The target is a thioredoxin domain-containing protein from unclassified Candidatus Nanohaloarchaea.

Target sequence: MTHDIDDVGFSAPAVTENDIFEYEFEGEGTTVLAFFPGAFTSVCTEEMCEFRDSLSELNDLGAEVLGVSVDTPFSLNEFREQYNLNFKLVSDNRKEIIDQYNVRTDFLEMGFTGLAQRAIFIVNDGEVVYSQVMDDPENLPDLDDLREALKEFSE

Starting minibinder sequence: GDEEILEWIRQEIRDIIYIRNAAQRKADEIIASGSLDPKKIDQLIDLLSMLIGTITALIRFLQRRRNQ

Structure prediction before any mutation:
Amino acid sequence: MTHDIDDVGFSAPAVTENDIFEYEFEGEGTTVLAFFPGAFTSVCTEEMCEFRDSLSELNDLGAEVLGVSVDTPFSLNEFREQYNLNFKLVSDNRKEIIDQYNVRTDFLEMGFTGLAQRAIFIVNDGEVVYSQVMDDPENLPDLDDLREALKEFSE
Amino acid sequence: GDEEILEWIRQEIRDIIYIRNAAQRKADEIIASGSLDPKKIDQLIDLLSMLIGTITALIRFLQRRRNQ
């Protein structure tokens, strides 16, 4: 555990199947939160496609997946469509969720401030029980490690 | 309502301008260096990809709204 996160819940716009709606996350059950810096970039696209390709296996382990970035819901919906992403994407355009999970970072070489650091959290019944936070934005999270962690909480 | 949708449109336009400005600065950096550093080129490509994606998203949203 790398962080104390007292309240896991949030309310934000989300997108799925070309539907934009206000989504309330309360943290019941098991959820994988996958934070990423920005839609359409090569590493973020690779990461989200890996989650897409692994979704059935993650669901079998009892987990739902939420992708989270500071992009607008419009941009996230286009991103979801272009890459056939089959899980919910959450728009943290107000930057409240990245502050809540302590993953706010700057990518000054790209000219950006206030983006989501690449990270994965498992939220289980209202509690963060696992995290990977990538110090280098070019590094993809370890999904094998994530799957092993899910086996220990989903039982 | 309409006010929330108008605010999201404003934010998308702000994002387009922000990304466009970041892309301009990266391009100026590459030009000033006199060198085609692969890392900086990849960064510019990512910025342009973000820009195209963001513009496309707004266009498609407006097209769908017009067709309602």

All structures described here, and every gain, loss or tie in binding, are computed rather than measured.

## Position 18

The template, meaning the best design so far, is initially the starting minibinder. The first mutant has leucine in place of Tyr18, a helix 1 residue that hydrogen-bonds to the backbone of target Gly111 and Thr113 and packs against Phe112. The predicted effect on binding is neutral, and the template is unchanged. Leucine keeps only the Phe112 contact, suggesting that the hydrogen bonds add little net benefit.

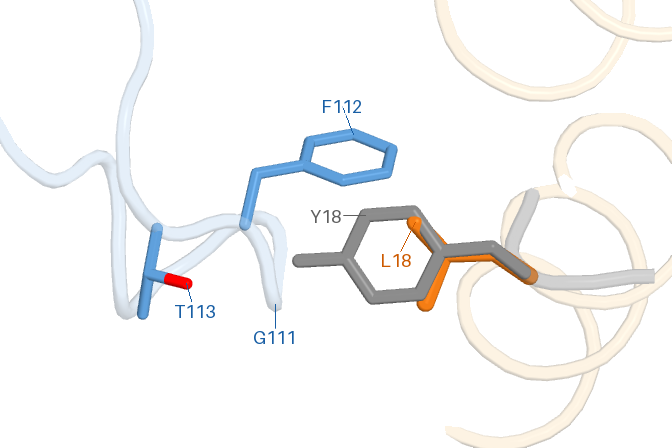
Leucine in place of Tyr18 near Gly111, Phe112 and Thr113, with the old side chain gray, the new one orange and target residues blue. Throughout, dashed lines are the polar contacts of just the one model drawn; the text goes by what most predictions agree on, which may be fewer bonds.

## Position 60

Tyrosine goes in place of Arg60, which forms a salt bridge from helix 2 to target Glu78. Predicted affinity falls steeply. Tyrosine still lies against Glu78 but cannot pair with its charge, a likely cause of the loss. Several helix 1 contacts also disappear.

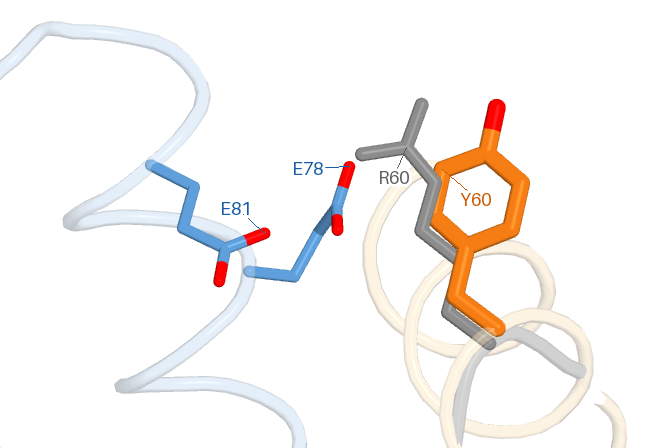
Tyrosine in place of Arg60, with target Glu78 and Glu81.

## Position 64

This mutant has methionine in place of Arg64, the salt-bridge partner of target Glu81. According to the model, binding is likely unaffected, and the template stays. Methionine makes no steady contact, so this bridge near the end of helix 2 appears dispensable.

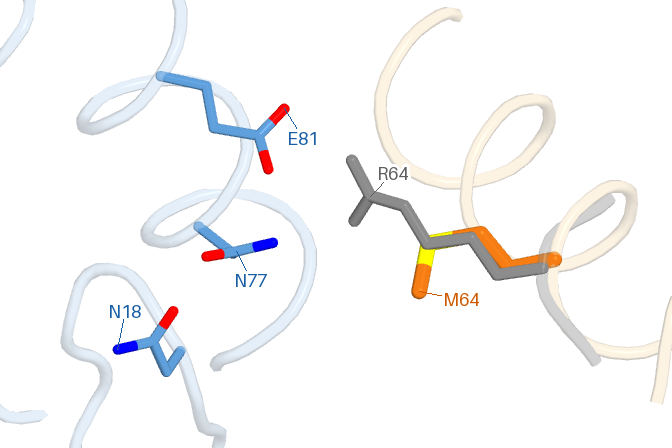
Methionine in place of Arg64, with target Asn18, Asn77 and Glu81.

## Positions 22 and 25

Helix 1 receives asparagine in place of Ala22, which touches target Phe112, and alanine in place of Arg25, which grazes Gly111. The mutant is predicted to be a better binder and becomes the template. Asn22 packs against target Met110 and Gly111 and hydrogen-bonds to their backbone, while Ala25 has no steady contact. A short amide plausibly suits this loop, although neither substitution is tested alone.

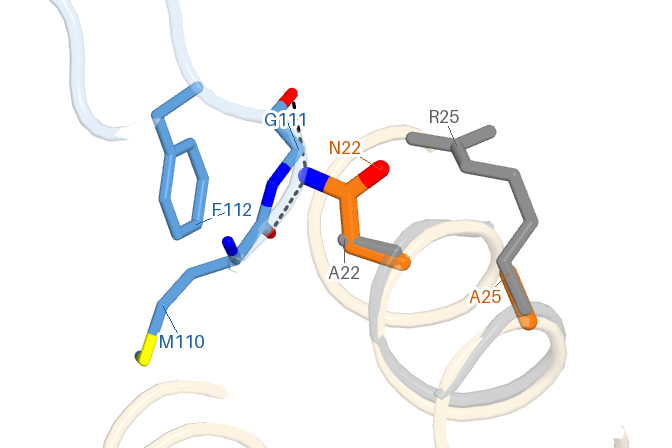
Asparagine in place of Ala22 and alanine in place of Arg25, with target Met110, Gly111 and Phe112.

## Position 17

Valine goes in place of Ile17, a helix 1 residue with no steady target contact. Estimated affinity is close to that of the template, which is retained. Valine is also clear of the target, which probably explains the tolerance.

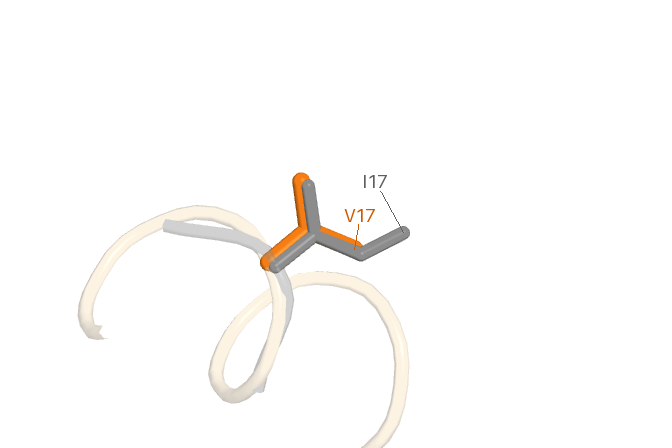
Valine in place of Ile17, with no target residue near enough to draw.

## Positions 12 and 61

This mutant has alanine in place of Glu12 and lysine in place of Phe61. Both original residues touch target Phe74, and Glu12 also hydrogen-bonds to Thr72 and Ser75. Predicted affinity comes out far behind the template's. Ala12 loses the glutamate's contacts, Lys61 sets a charged side chain against Phe74, and binder Leu58 loses contact with that ring. Either substitution could be responsible.

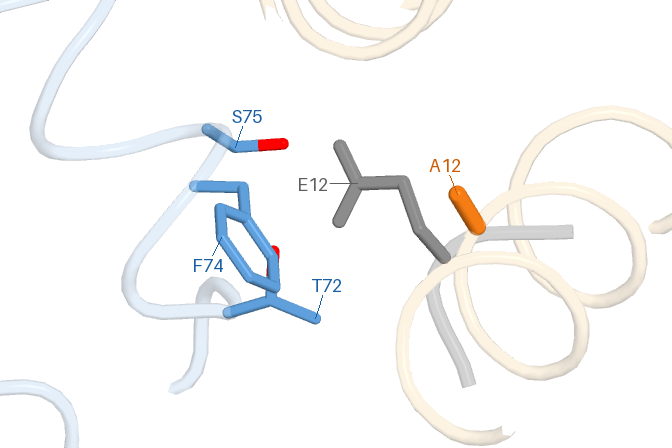
Alanine in place of Glu12, with target Thr72, Phe74 and Ser75.

## Positions 39 and 46

Helix 2 receives arginine in place of Lys39, which pairs with target Glu109, and methionine in place of Asp46, which touches Thr41 and hydrogen-bonds to the Ser42 backbone. The predicted effect is strongly unfavorable. Arg39 keeps the salt bridge, whereas Met46 packs against Thr41 and Met110 without the hydrogen bond. Position 46 is thus the likelier cause, though it is not isolated here.

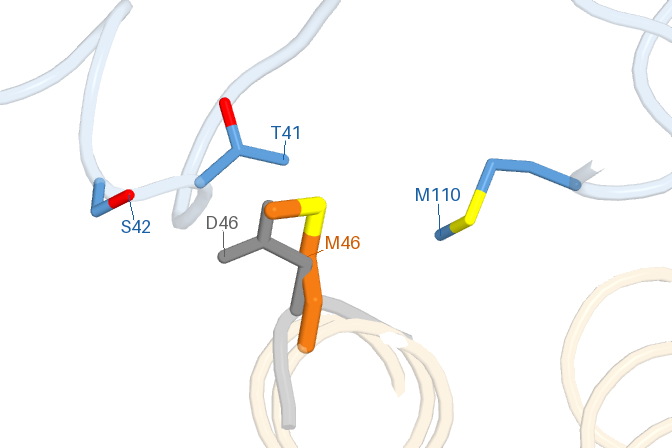
Methionine in place of Asp46, with target Thr41, Ser42 and Met110.

## Positions 53 and 61

Serine goes in place of Gly53, which skims target Phe40 and Glu78, and tyrosine in place of Phe61, which rests on Phe74. Predicted affinity drops. Ser53 packs against Phe40 and Tyr61 stays on Phe74. Helix 1 gains contacts, but binder Asp46 and Met50 lose theirs with target Thr41, and Asp46 its bond to Ser42. The added bulk at either site may shift helix 2.

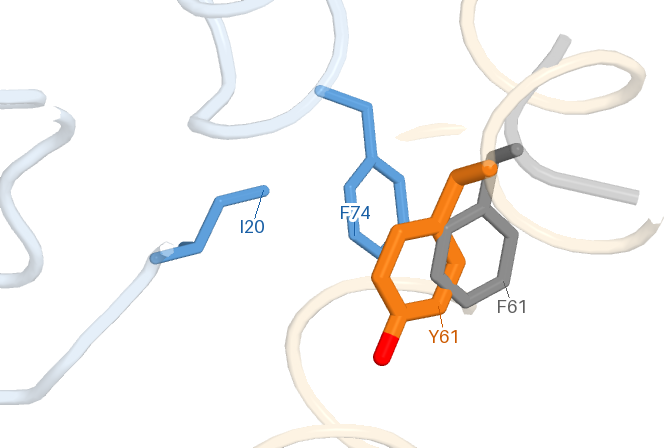
Tyrosine in place of Phe61, with target Ile20 and Phe74.

## Position 26

This mutant has arginine in place of Lys26, which hydrogen-bonds from helix 1 to the backbone of target Glu109. The model indicates that binding is likely diminished. Arginine keeps both the charge and the bond, so the contacts do not explain the result.

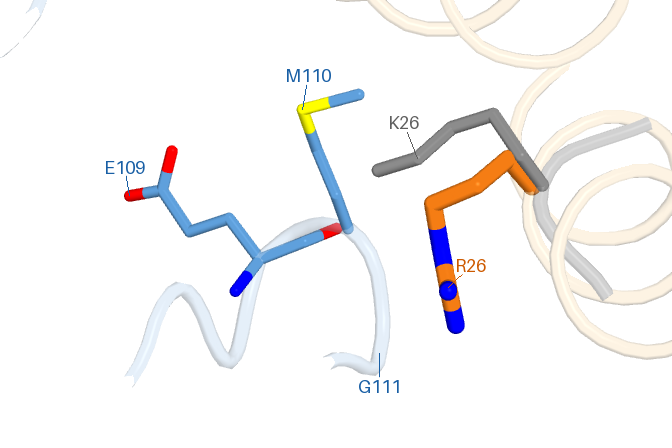
Arginine in place of Lys26, with target Glu109, Met110 and Gly111.

## Position 46

Tyrosine goes in place of Asp46, the residue against target Thr41 and the Ser42 backbone. The mutant is predicted to be a much poorer binder than the template. The model cannot place it on the target with confidence, so its contacts are unknown. Together with the Met46 mutant, this suggests that the site prefers a small hydrogen-bond acceptor to a bulky side chain.

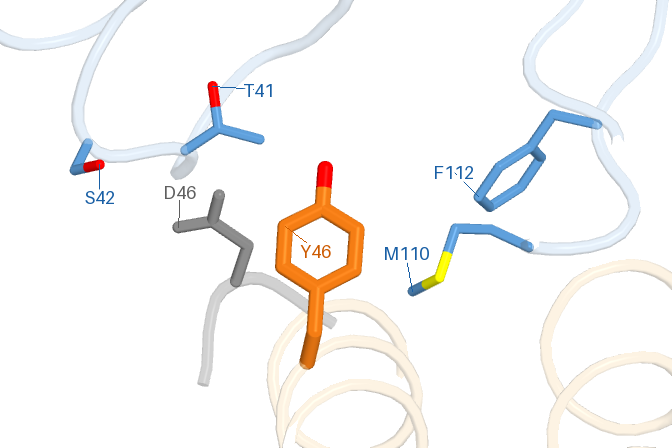
Tyrosine in place of Asp46, with target Thr41, Ser42, Met110 and Phe112.

## Position 22

This mutant has lysine in place of Asn22, which bonds to the backbone of target Met110 and Gly111. Estimated affinity is lower than the template's. Lysine merely touches Gly111, and binder Tyr18 loses its bond to target Thr113. The longer side chain seems unable to reproduce the amide's bonding geometry.

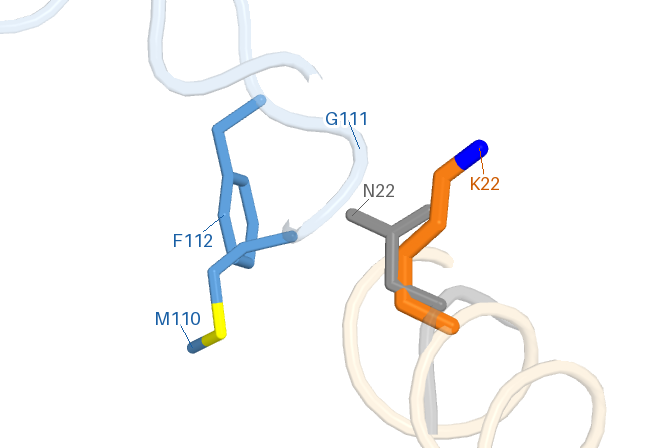
Lysine in place of Asn22, with target Met110, Gly111 and Phe112.

## Positions 12 and 61 again

Proline goes in place of Glu12, the partner of target Thr72 and Ser75, and asparagine in place of Phe61, beside target Phe74. Predicted affinity comes out behind the template's. Pro12 makes no steady contact and may strain helix 1. Asn61 still touches Phe74, but binder Leu58 again does not. Lost hydrogen bonds and poorer nonpolar cover for Phe74 could both contribute.

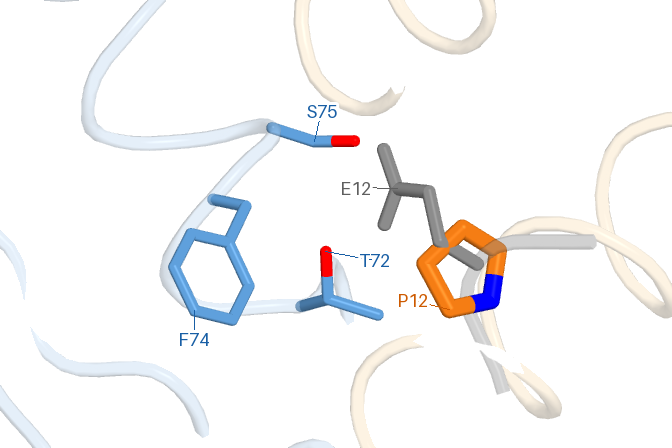
Proline in place of Glu12, with target Thr72, Phe74 and Ser75.

## Positions 43 and 49

Helix 2 receives valine in place of Gln43, which hydrogen-bonds to target Glu109 and touches Met110, and glutamate in place of Ser49, which grazes Phe40. The predicted effect is unfavorable. Val43 touches Glu109 and Met110 without hydrogen bonding, binder Lys39 loses its salt bridge, and Glu49 remains marginal. Valine's poor fit to helices, or extra negative charge facing an acidic target, may be responsible.

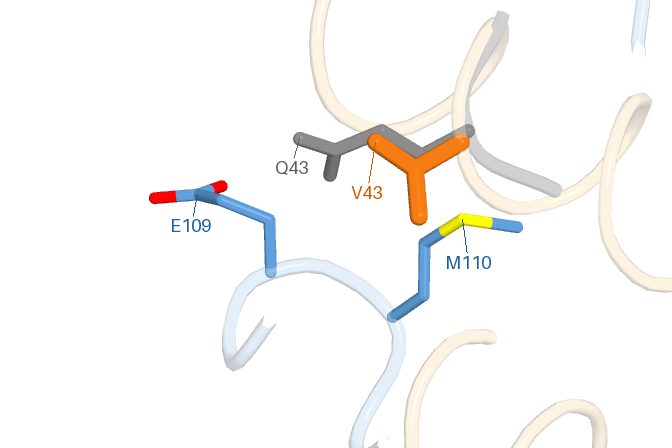
Valine in place of Gln43, with target Glu109 and Met110.

## Position 18 again

Leucine in place of Tyr18 is now tested alongside Asn22 and Ala25. The tyrosine bonds to the backbone of target Gly111 and Thr113 and touches Phe112. Predicted affinity climbs, and this mutant becomes the template. As before, leucine keeps only the Phe112 contact. One possible reason for the different outcome is that Asn22 now secures the loop backbone, leaving position 18 to supply nonpolar packing.

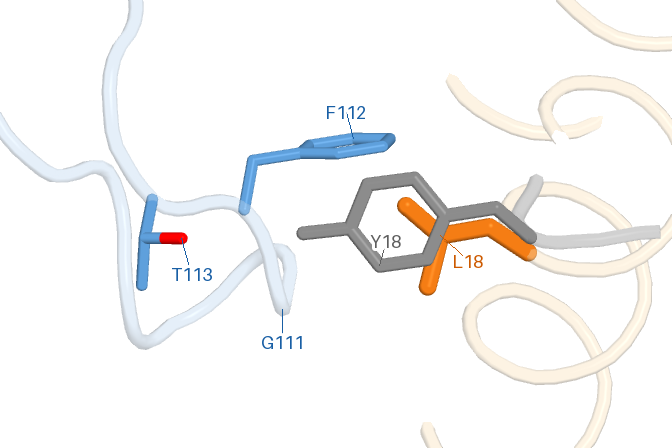
Leucine in place of Tyr18, with target Gly111, Phe112 and Thr113.

## Positions 4 and 21

Helix 1 receives glutamine in place of Glu4, which lies near the like charge of target Glu22, and alanine in place of Asn21, which has no steady contact. The model indicates that binding is likely enhanced, and both substitutions enter the template. Neither new residue steadily touches the target. Gln4 may relieve repulsion and Ala21 may stabilize the helix, but their effects cannot be separated.

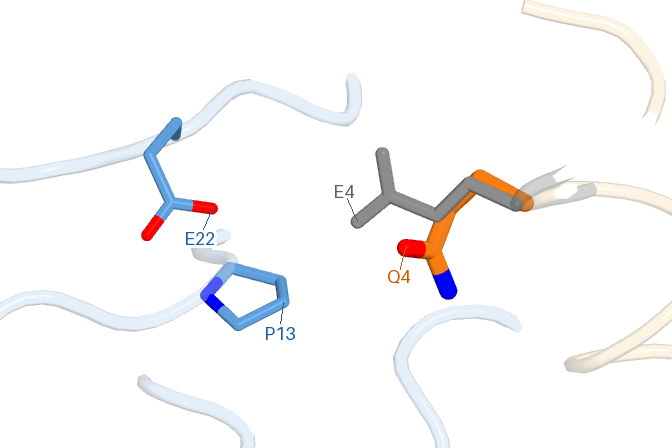
Glutamine in place of Glu4, with target Pro13 and Glu22.

## Position 50

Alanine goes in place of Met50, which packs from helix 2 against target Thr41 and Phe112. The mutant is predicted to be a poorer binder than the template. Alanine only brushes target Ala39 and Phe40, probably leaving unfilled the space that methionine occupies.

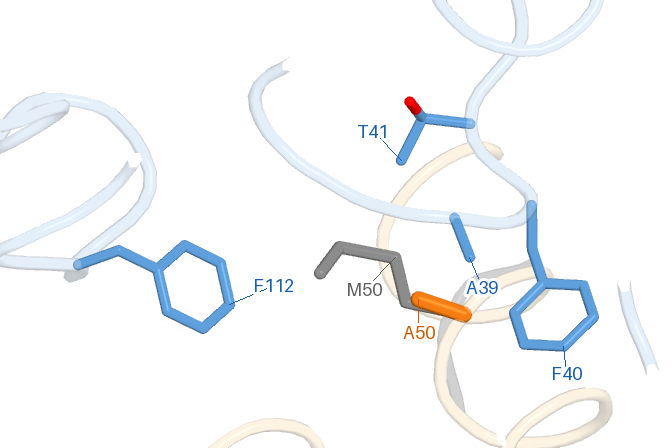
Alanine in place of Met50, with target Ala39, Phe40, Thr41 and Phe112.

## Positions 5 and 18

This mutant has leucine in place of Ile5, which skims target Phe74, and tyrosine in place of Leu18, which rests on Phe112. Estimated affinity is below the template's. Leu5 packs against Phe74 while binder Leu58 loses that contact, and Tyr18 regains its bond to target Gly111 but not to Thr113. The result fits the earlier preference for Leu18, although Leu5 may share the blame.

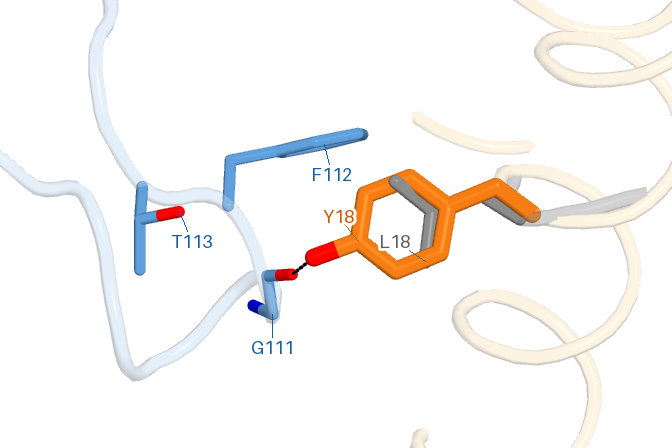
Tyrosine in place of Leu18, with target Gly111, Phe112 and Thr113.

## Position 43

Methionine goes in place of Gln43, which bonds to target Glu109 and touches Met110. Predicted affinity comes out even, and the template stays. Methionine packs against both residues, but the hydrogen bond and binder Lys39's salt bridge are lost. The Val43 mutant loses these too, so its decline more likely reflects valine's shape or the accompanying Glu49.

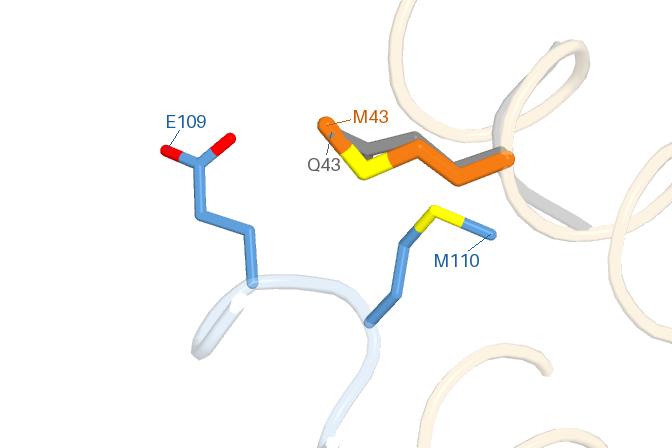
Methionine in place of Gln43, with target Glu109 and Met110.

## Positions 21 and 22

This mutant has glycine in place of Ala21, which has no steady contact, and leucine in place of Asn22, which bonds to the backbone of target Met110 and Gly111. The predicted effect is unfavorable. Leu22 packs against Gly111 and Phe112 but, like Lys22, forms no bonds to the loop. Gly21 may also loosen helix 1.

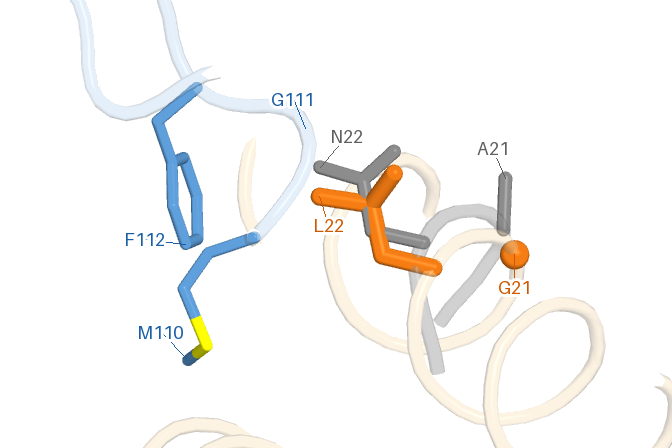
Leucine in place of Asn22 and glycine in place of Ala21, with target Met110, Gly111 and Phe112.

## The final design

The best design carries Gln4, Leu18, Ala21, Asn22 and Ala25, all in helix 1. It is predicted to bind far better than the starting minibinder, and its interface is modelled with confidence.

Final sequence: GDEQILEWIRQEIRDIILIRANAQAKADEIIASGSLDPKKIDQLIDLLSMLIGTITALIRFLQRRRNQ

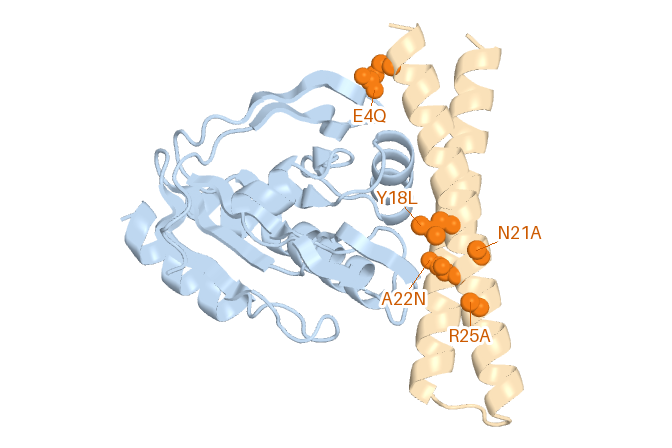
The final complex, with the target pale blue, the binder pale orange and side chains that differ from the start as orange spheres.

## What the predictions favor

The predictions favor nonpolar cover for two target phenylalanines. Binder Trp8, Ile9, Ala57, Leu58 and Phe61 surround Phe74, while Leu18, Ile19, Leu47 and Met50 meet Phe112. Of these, only positions 18, 50 and 61 are varied. Position 50 favors a long side chain, and position 18 favors leucine once Asn22 and Ala25 are present.

The favored polar residues are a short amide at binder position 22 and lysine at 26 for the backbone of target residues 109 to 111, aspartate at 46 for the Ser42 backbone, and arginine at 60 for Glu78. Glu12 and Phe61 also appear worth keeping, though each is changed only in double mutants. Positions 17, 43 and 64 are more permissive.

The predictions disfavor bulk at position 46, loss of the positive charge at 60 and loss of backbone hydrogen bonds at 22. Less certainly, they also disfavor helix-weakening residues and acidic side chains near the target's own negative charges.